# Reshaping a helical minibinder against a CHRD domain

The starting design is a 79-residue helical minibinder that lies against a CHRD domain-containing protein from Pseudomonadota. All structures and binding outcomes here come from computational models rather than measurements.

Target sequence: MDVSISRRAVMAFIGLACAGAMTLAQAAPVSFTVPLTGAQQVPPVQTSGNGTANISYDPDTRVVTWTITFSGLSGDATMAHFHGPAASGKNAPVKVWLSEKGAAVTSPVNGTATLSPADAKEFLAGEMYVNVHTKDHPAGEIRGQVVPPK

Starting binder sequence: MSIRELIREFLRLFRELLERAKRNPSSEELREEFERIRDVLRRLMASGGLTADEAEAYINYYMIGYNIIREVEERERRQ

Here is the predicted structure of the unmutated complex.
Amino acid sequence: MDVSISRRAVMAFIGLACAGAMTLAQAAPVSFTVPLTGAQQVPPVQTSGNGTANISYDPDTRVVTWTITFSGLSGDATMAHFHGPAASGKNAPVKVWLSEKGAAVTSPVNGTATLSPADAKEFLAGEMYVNVHTKDHPAGEIRGQVVPPK
Amino acid sequence: MSIRELIREFLRLFRELLERAKRNPSSEELREEFERIRDVLRRLMASGGLTADEAEAYINYYMIGYNIIREVEERERRQ
Repeated sequence: MDVSISRRAVMAFIGLACAGAMTLAQAAPVSFTVPLTGAQQVPPVQTSGNGTANISYDPDTRVVTWTITFSGLSGDATMAHFHGPAASGKNAPVKVWLSEKGAAVTSPVNGTATLSPADAKEFLAGEMYVNVHTKDHPAGEIRGQVVPPK
Repeated sequence: MSIRELIREFLRLFRELLERAKRNPSSEELREEFERIRDVLRRLMASGGLTADEAEAYINYYMIGYNIIREVEERERRQ
């Protein structure tokens, strides 16, 4: 009765499990703030509206999480998105919905999404912007460039 | 105008913008046409009759149209 799987096979199995458990994420999530203003719109929008997007990004999972607050808009917010790719001073298509499709948009707007590899590349390059839309400004009332820290 | 008529008008104006852009227009010509597109977009969004996916599509058309005008303006400055 020798069910002794070789000691090397058992050690290799234990070592593999330990190696798997020692695989560490190489980058911590990053958090940053994006100021939202009418002046950042293209063309600029004159408004008393202002806001802030608090964004957290996990580079290991490509998960982005946001809290957007705003006040003083010309009317109710209708939609909020990431747009890209665009540098400051340029416009771009919608990439990620930050508000729930078809729902009323009230401050604060919270959410999370997993970015595709292509979208994550644009995001990390600082080529996305937050845009909050209203009825009077359907192309956007307040905007902020998303520039993650280095 | 009904929402169906506004959609038809938006798409017609956007097609005309694209066709003019192929003919090397002045930025002023494109800007005048784009002002009509902006007005129709505002009326479409105010109608309350668009789905979220439709609203996204018209916003994206608008952004593309604006970028075309910006490219022509940049070209004119280099000349």

Helix 3 of the binder supplies most of the interface. Its A52, D53, A55, E56 and I59 meet a patch around the target's M79, W97 and K101, while N60 through N67 reach the target's loops, notably N91 to V94. From helix 2, the binder's L41, R42 and M45 gather around the target's P138.

## Y58->F and R70->E

With Y58->F and R70->E, both in helix 3, predicted affinity is higher. Position 58 stays off the interface with either ring. R70 has no lasting partner, but glutamate reverses the charge and forms a salt bridge with the target's K90, a plausible source of the gain. Both changes are carried forward.

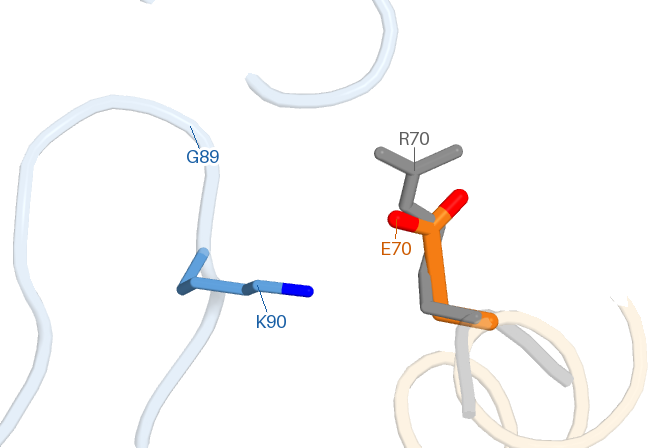
R70->E beside target G89 and K90, with the old side chain gray, the new one orange and target residues blue. Each close-up shows one of several predicted models, with close polar atoms joined by dashes; the text goes by what most predictions agree on, which may be fewer bonds.

## R42->Q, A52->V and I59->F

The candidate carrying R42->Q, A52->V and I59->F is far less likely to bind, by the model. Originally R42 touches the target's P138, A52 its W97 and K101, and I59 its M79 and H133. The new binder cannot be placed reliably, so crowding by valine or phenylalanine is only a guess.

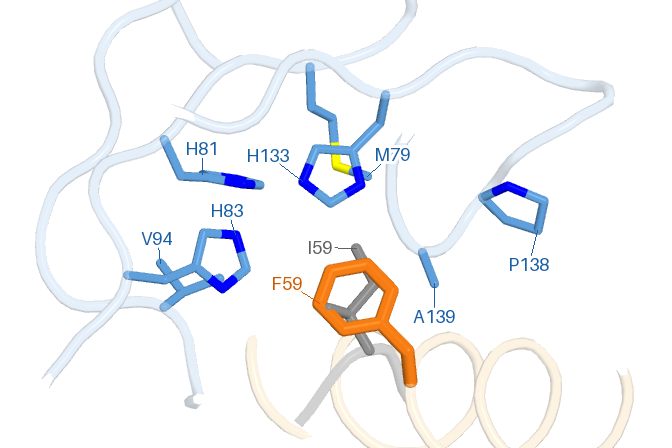
I59->F with target M79, H81, H83, V94 and H133 among the surrounding residues.

## R42->M and A52->M

Combining R42->M and A52->M lowers predicted affinity. M42 still meets the target's P138, and M52 extends alanine's reach to the target's M79. The binder's E56 gains contact with target W97 and a salt bridge to K101, while its A46 leaves target K135. These mostly added contacts do not explain the decline.

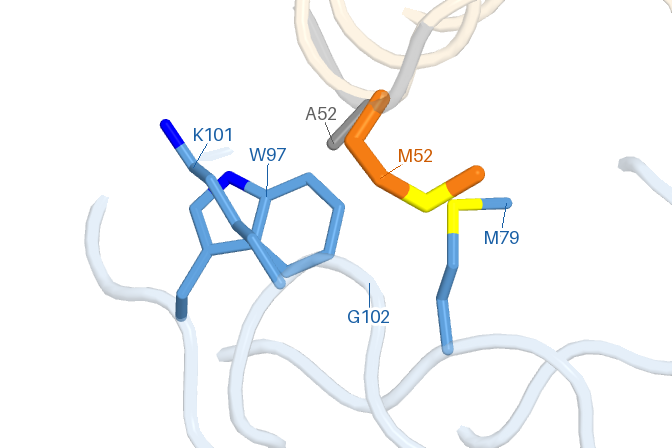
A52->M near target M79, W97, K101 and G102.

## L41->A, D53->A and Y66->F

Together, L41->A, D53->A and Y66->F rank far below the best design so far. A41 only grazes the target's P138, A53 gives up the salt bridge to its K101, and F66 keeps its P43 but loses V42. Stripping away both nonpolar surface and a charge pair probably costs more than a new contact between binder E56 and target W97 repays.

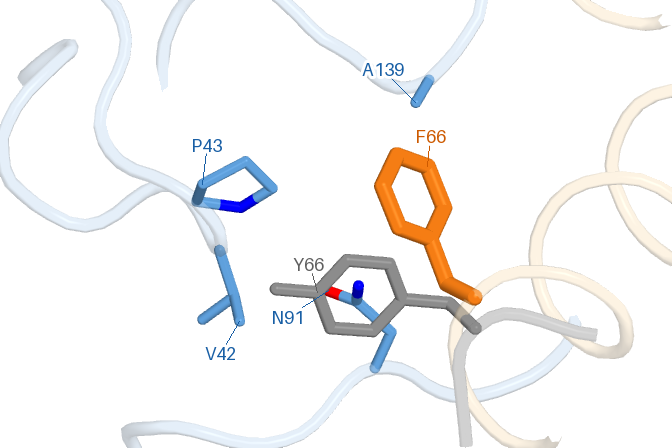
Y66->F near target V42, P43, N91 and A139.

## E56->I and E70->K

After E56->I and E70->K, the binder is predicted to bind much more weakly, and its placement is uncertain. Isoleucine cannot make E56's hydrogen bond to the target's W97, and lysine puts a positive charge where E70 pairs with the target's K90. Either could be responsible.

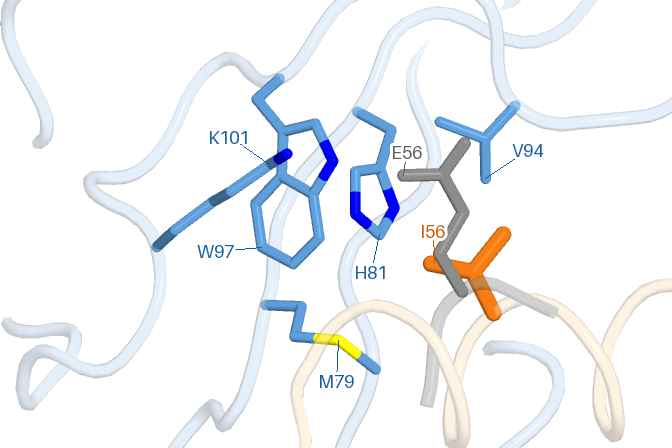
E56->I among target M79, H81, V94, W97 and K101.

## E56->Q and Y66->S

The pair E56->Q and Y66->S leaves predicted affinity about level, and is not kept. Glutamine preserves the contact with the target's V94 and the hydrogen bond to its W97, suggesting that position 56 needs no charge. Serine trades tyrosine's contacts with target V42 and P43 for a hydrogen bond to N91, while the binder's A55 slips off target M79.

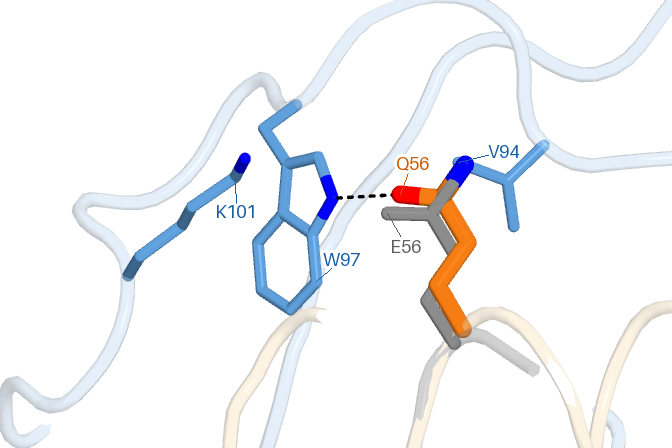
E56->Q beside target V94, W97 and K101.

## A55->V and N67->H

A candidate with A55->V and N67->H ranks much lower. Valine touches the target's M79 as alanine does, but histidine loses asparagine's hydrogen bond to the backbone of target N91. That missing bond is the visible suspect, though the branched valine may also fit the helix poorly.

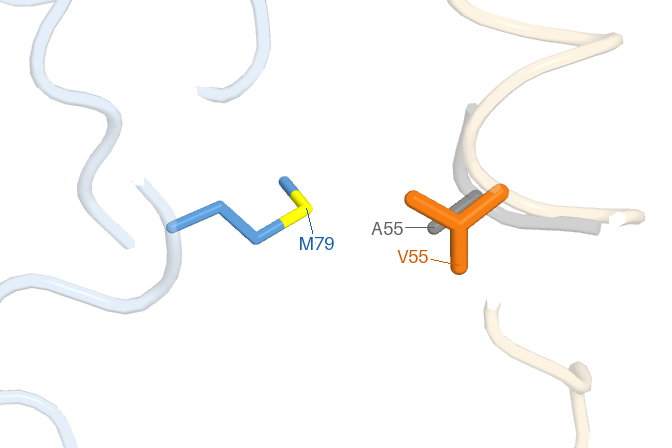
A55->V next to target M79.

## R42->Y and Y66->D

Introducing R42->Y and Y66->D makes little difference to predicted binding, and neither is retained. Y42 takes over arginine's contact with the target's P138, which the binder's L41 now misses. D66, like serine, hydrogen-bonds to target N91, so a small polar group apparently can stand in for the ring.

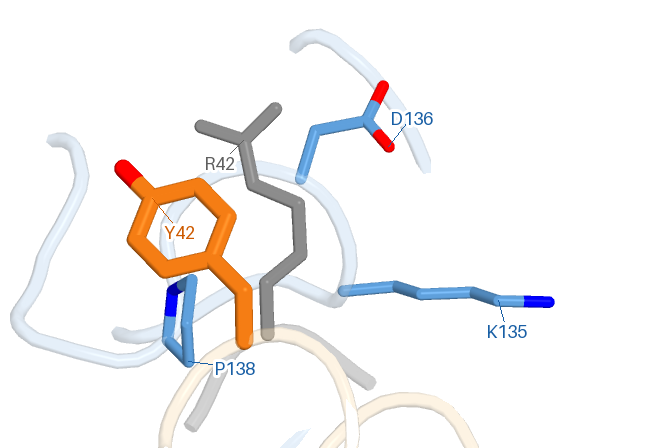
R42->Y near target K135, D136 and P138.

## Y62->F and Y66->W

With Y62->F and Y66->W, the binder is predicted to bind more weakly. F62 still rests against the target's A139, and W66 adds its N91 to V42 and P43. The contacts offer no clear cause, although the missing hydroxyl at 62 or the bulk at 66 may matter.

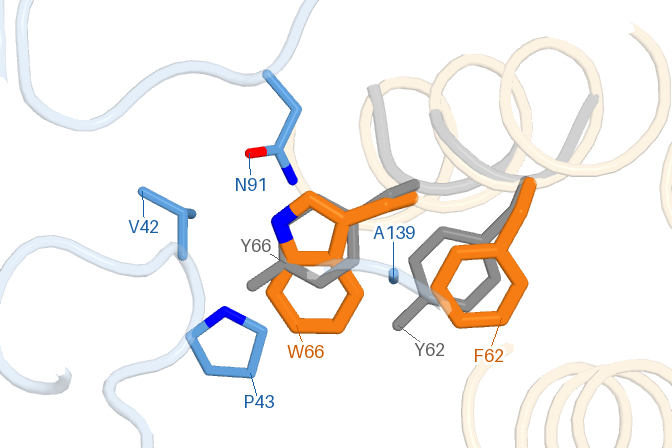
Y66->W and Y62->F with target V42, P43, N91 and A139.

## R38->V, N60->M and M63->N

Predicted affinity is far lower with R38->V, N60->M and M63->N. V38 loses a marginal contact with the target's P43, and M60 abandons both its P93 and the hydrogen bond to its V94 backbone. N63 bonds to the backbone of target A92 but no longer reaches A139, and the binder's N67 loses its own backbone bond. This loop seems to favor the original arrangement of amides around a methionine.

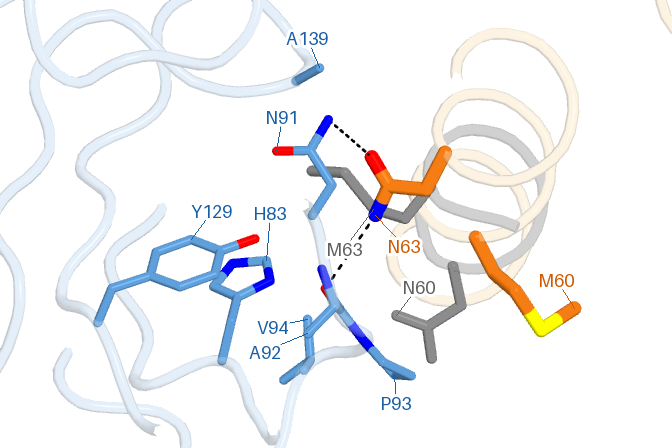
M63->N and N60->M along target N91 to V94, with H83, Y129 and A139.

## P25->Y, L41->F and M45->F

The candidate with P25->Y, L41->F and M45->F ranks higher. Position 25, in a binder loop, stays clear of the target. Both phenylalanines keep the contact with target P138, while F41 adds A139 and F45 adds M79. Broad rings plausibly cover this nonpolar patch better, even though the binder's A46 draws back from target K135. All three changes join the best design so far.

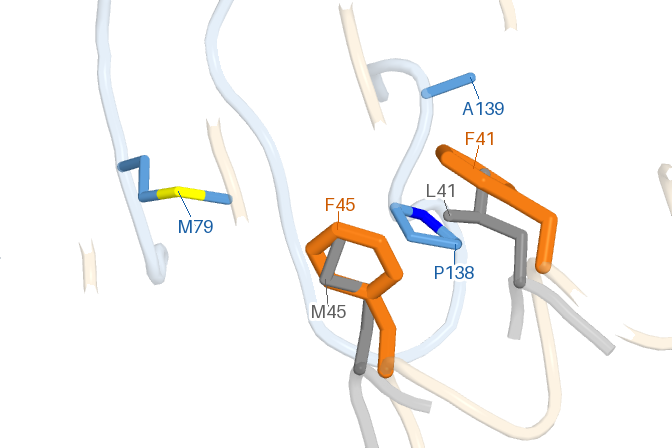
M45->F and L41->F against target M79, P138 and A139.

## A52->F and Y62->T

Making A52->F and Y62->T leaves the binder less likely to bind, by the model. F52 adds the target's G102 to W97 and K101, but threonine falls short of its A139. The binder's D53, A55 and Y66 also lose target K101, M79 and V42, respectively, which suggests that helix 3 has shifted.

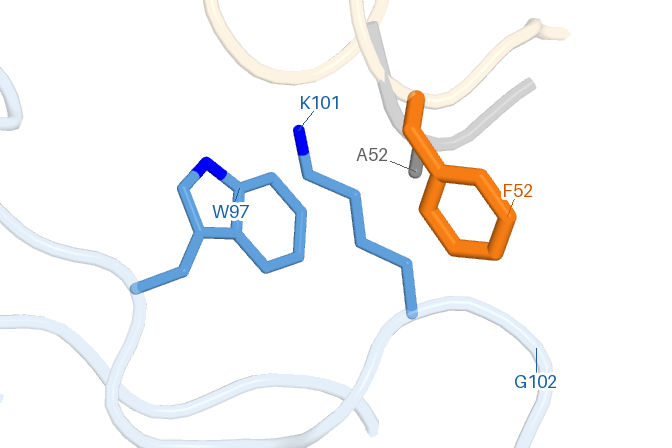
A52->F beside target W97, K101 and G102.

## R42->E and A52->M

The combination of R42->E and A52->M ranks about even with the best design so far, which stands. E42, like the arginine it replaces, merely brushes the target's P138. M52 again reaches target M79, and binder E56 again pairs with target K101, without evident benefit.

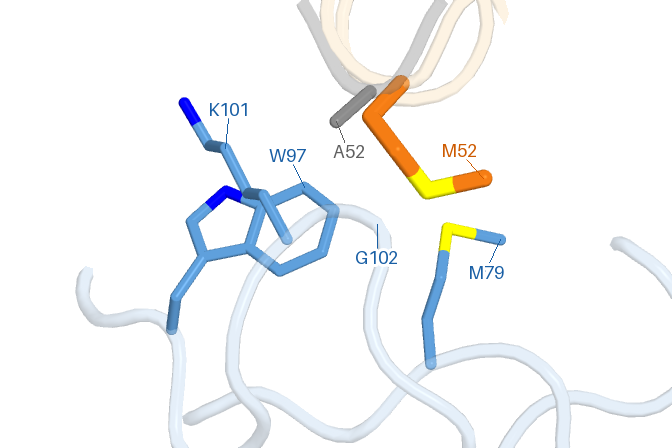
A52->M with target M79, W97, K101 and G102.

## F41->I, A46->W and I59->L

With F41->I, A46->W and I59->L, predicted affinity drops sharply. I41 loses the target's A139, while W46 turns a faint contact with its K135 into a closer one with a backbone hydrogen bond. L59 keeps target M79 and H133, but its different branching may fit less well. The contacts alone hardly account for so large a fall.

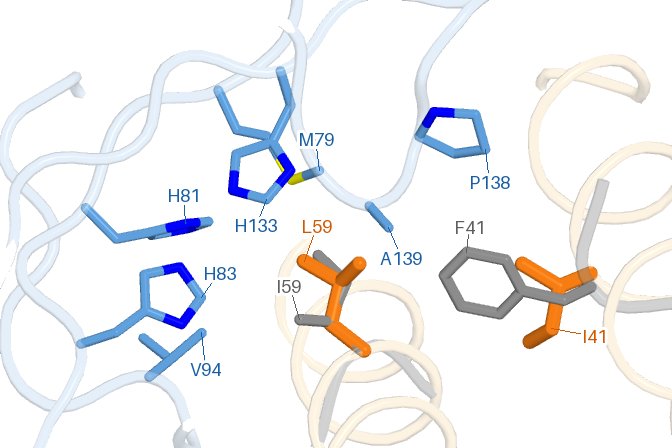
I59->L and F41->I with target residues including M79, H133, P138 and A139.

## F45->M, A55->E and E56->Q

Changing F45->M, A55->E and E56->Q leaves the ranking essentially unchanged, and none is adopted. M45 loses the target's M79, E55 still touches it, and Q56 packs less against target W97 but keeps the hydrogen bond. Unless these effects cancel, the ring at 45 is dispensable, pointing to F41 as the more useful phenylalanine.

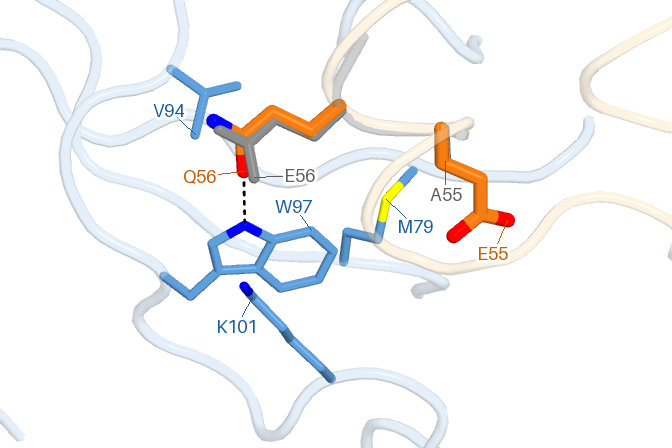
E56->Q and A55->E near target M79, V94, W97 and K101.

## F41->I and I59->V

Predicted affinity is lower with F41->I and I59->V. I41 again misses the target's A139, and the shorter V59 keeps its H133 but loses M79. Reduced nonpolar packing is the likely cost, which a regained salt bridge between binder E70 and target K90 does not offset.

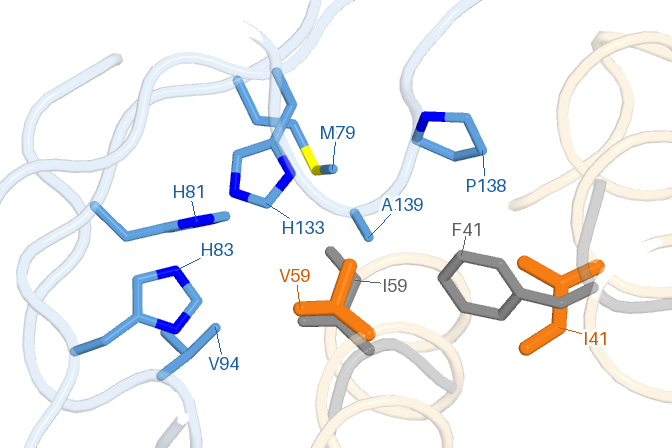
I59->V and F41->I with target residues including M79, H133, P138 and A139.

## A52->E and Y62->F

The binder with A52->E and Y62->F is predicted to bind far more weakly. E52 keeps the target's W97 and K101 and adds a hydrogen bond to its G102 backbone, while F62 keeps its A139. The contacts leave the loss unexplained, though another acid beside the binder's D53 and E56 could be costly.

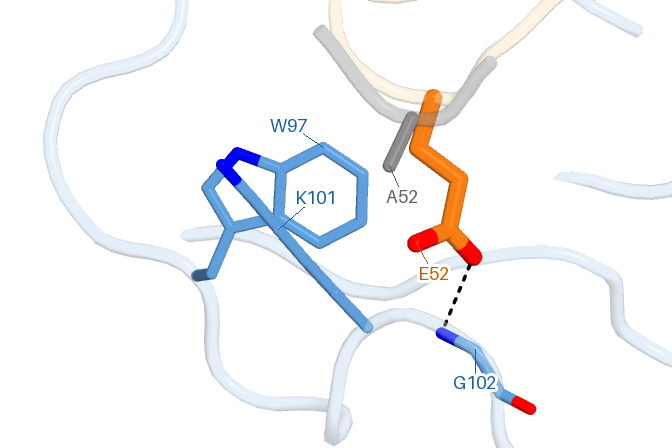
A52->E beside target W97, K101 and G102.

## The resulting design

The best design overall carries P25->Y, L41->F, M45->F, Y58->F and R70->E. It ranks far above the start, and its interface is modelled with confidence.

Final binder sequence: MSIRELIREFLRLFRELLERAKRNYSSEELREEFERIRDVFRRLFASGGLTADEAEAFINYYMIGYNIIEEVEERERRQ

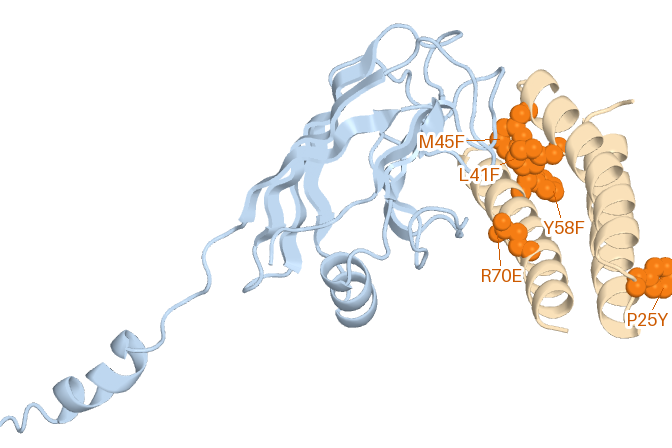
The final complex, with the target pale blue, the binder pale orange and side chains that differ from the start as orange spheres.

## What this target wants

The predictions favor nonpolar cover over the target's M79, P138 and A139, provided by the binder's F41, I59, Y62 and M63, with phenylalanine or methionine at 45. They also favor polar groups that find specific partners: binder N60 and N67 for the backbone of target V94 and N91, glutamate or glutamine at 56 for target W97, and D53 for target K101. Glutamate at 70 accompanies a gain, although its salt bridge to target K90 is not a steady feature of the final model.

Binder position 42 appears permissive, and 66 accepts tyrosine or a small polar residue. Alanine is sufficient at 52, where no larger side chain brings a predicted gain. The things to avoid are shrinking F41, reshaping I59, removing the backbone-binding asparagines and replacing Y62. Because the changes come in groups, each of these preferences is an inference, and added contacts alone do not ensure higher predicted affinity.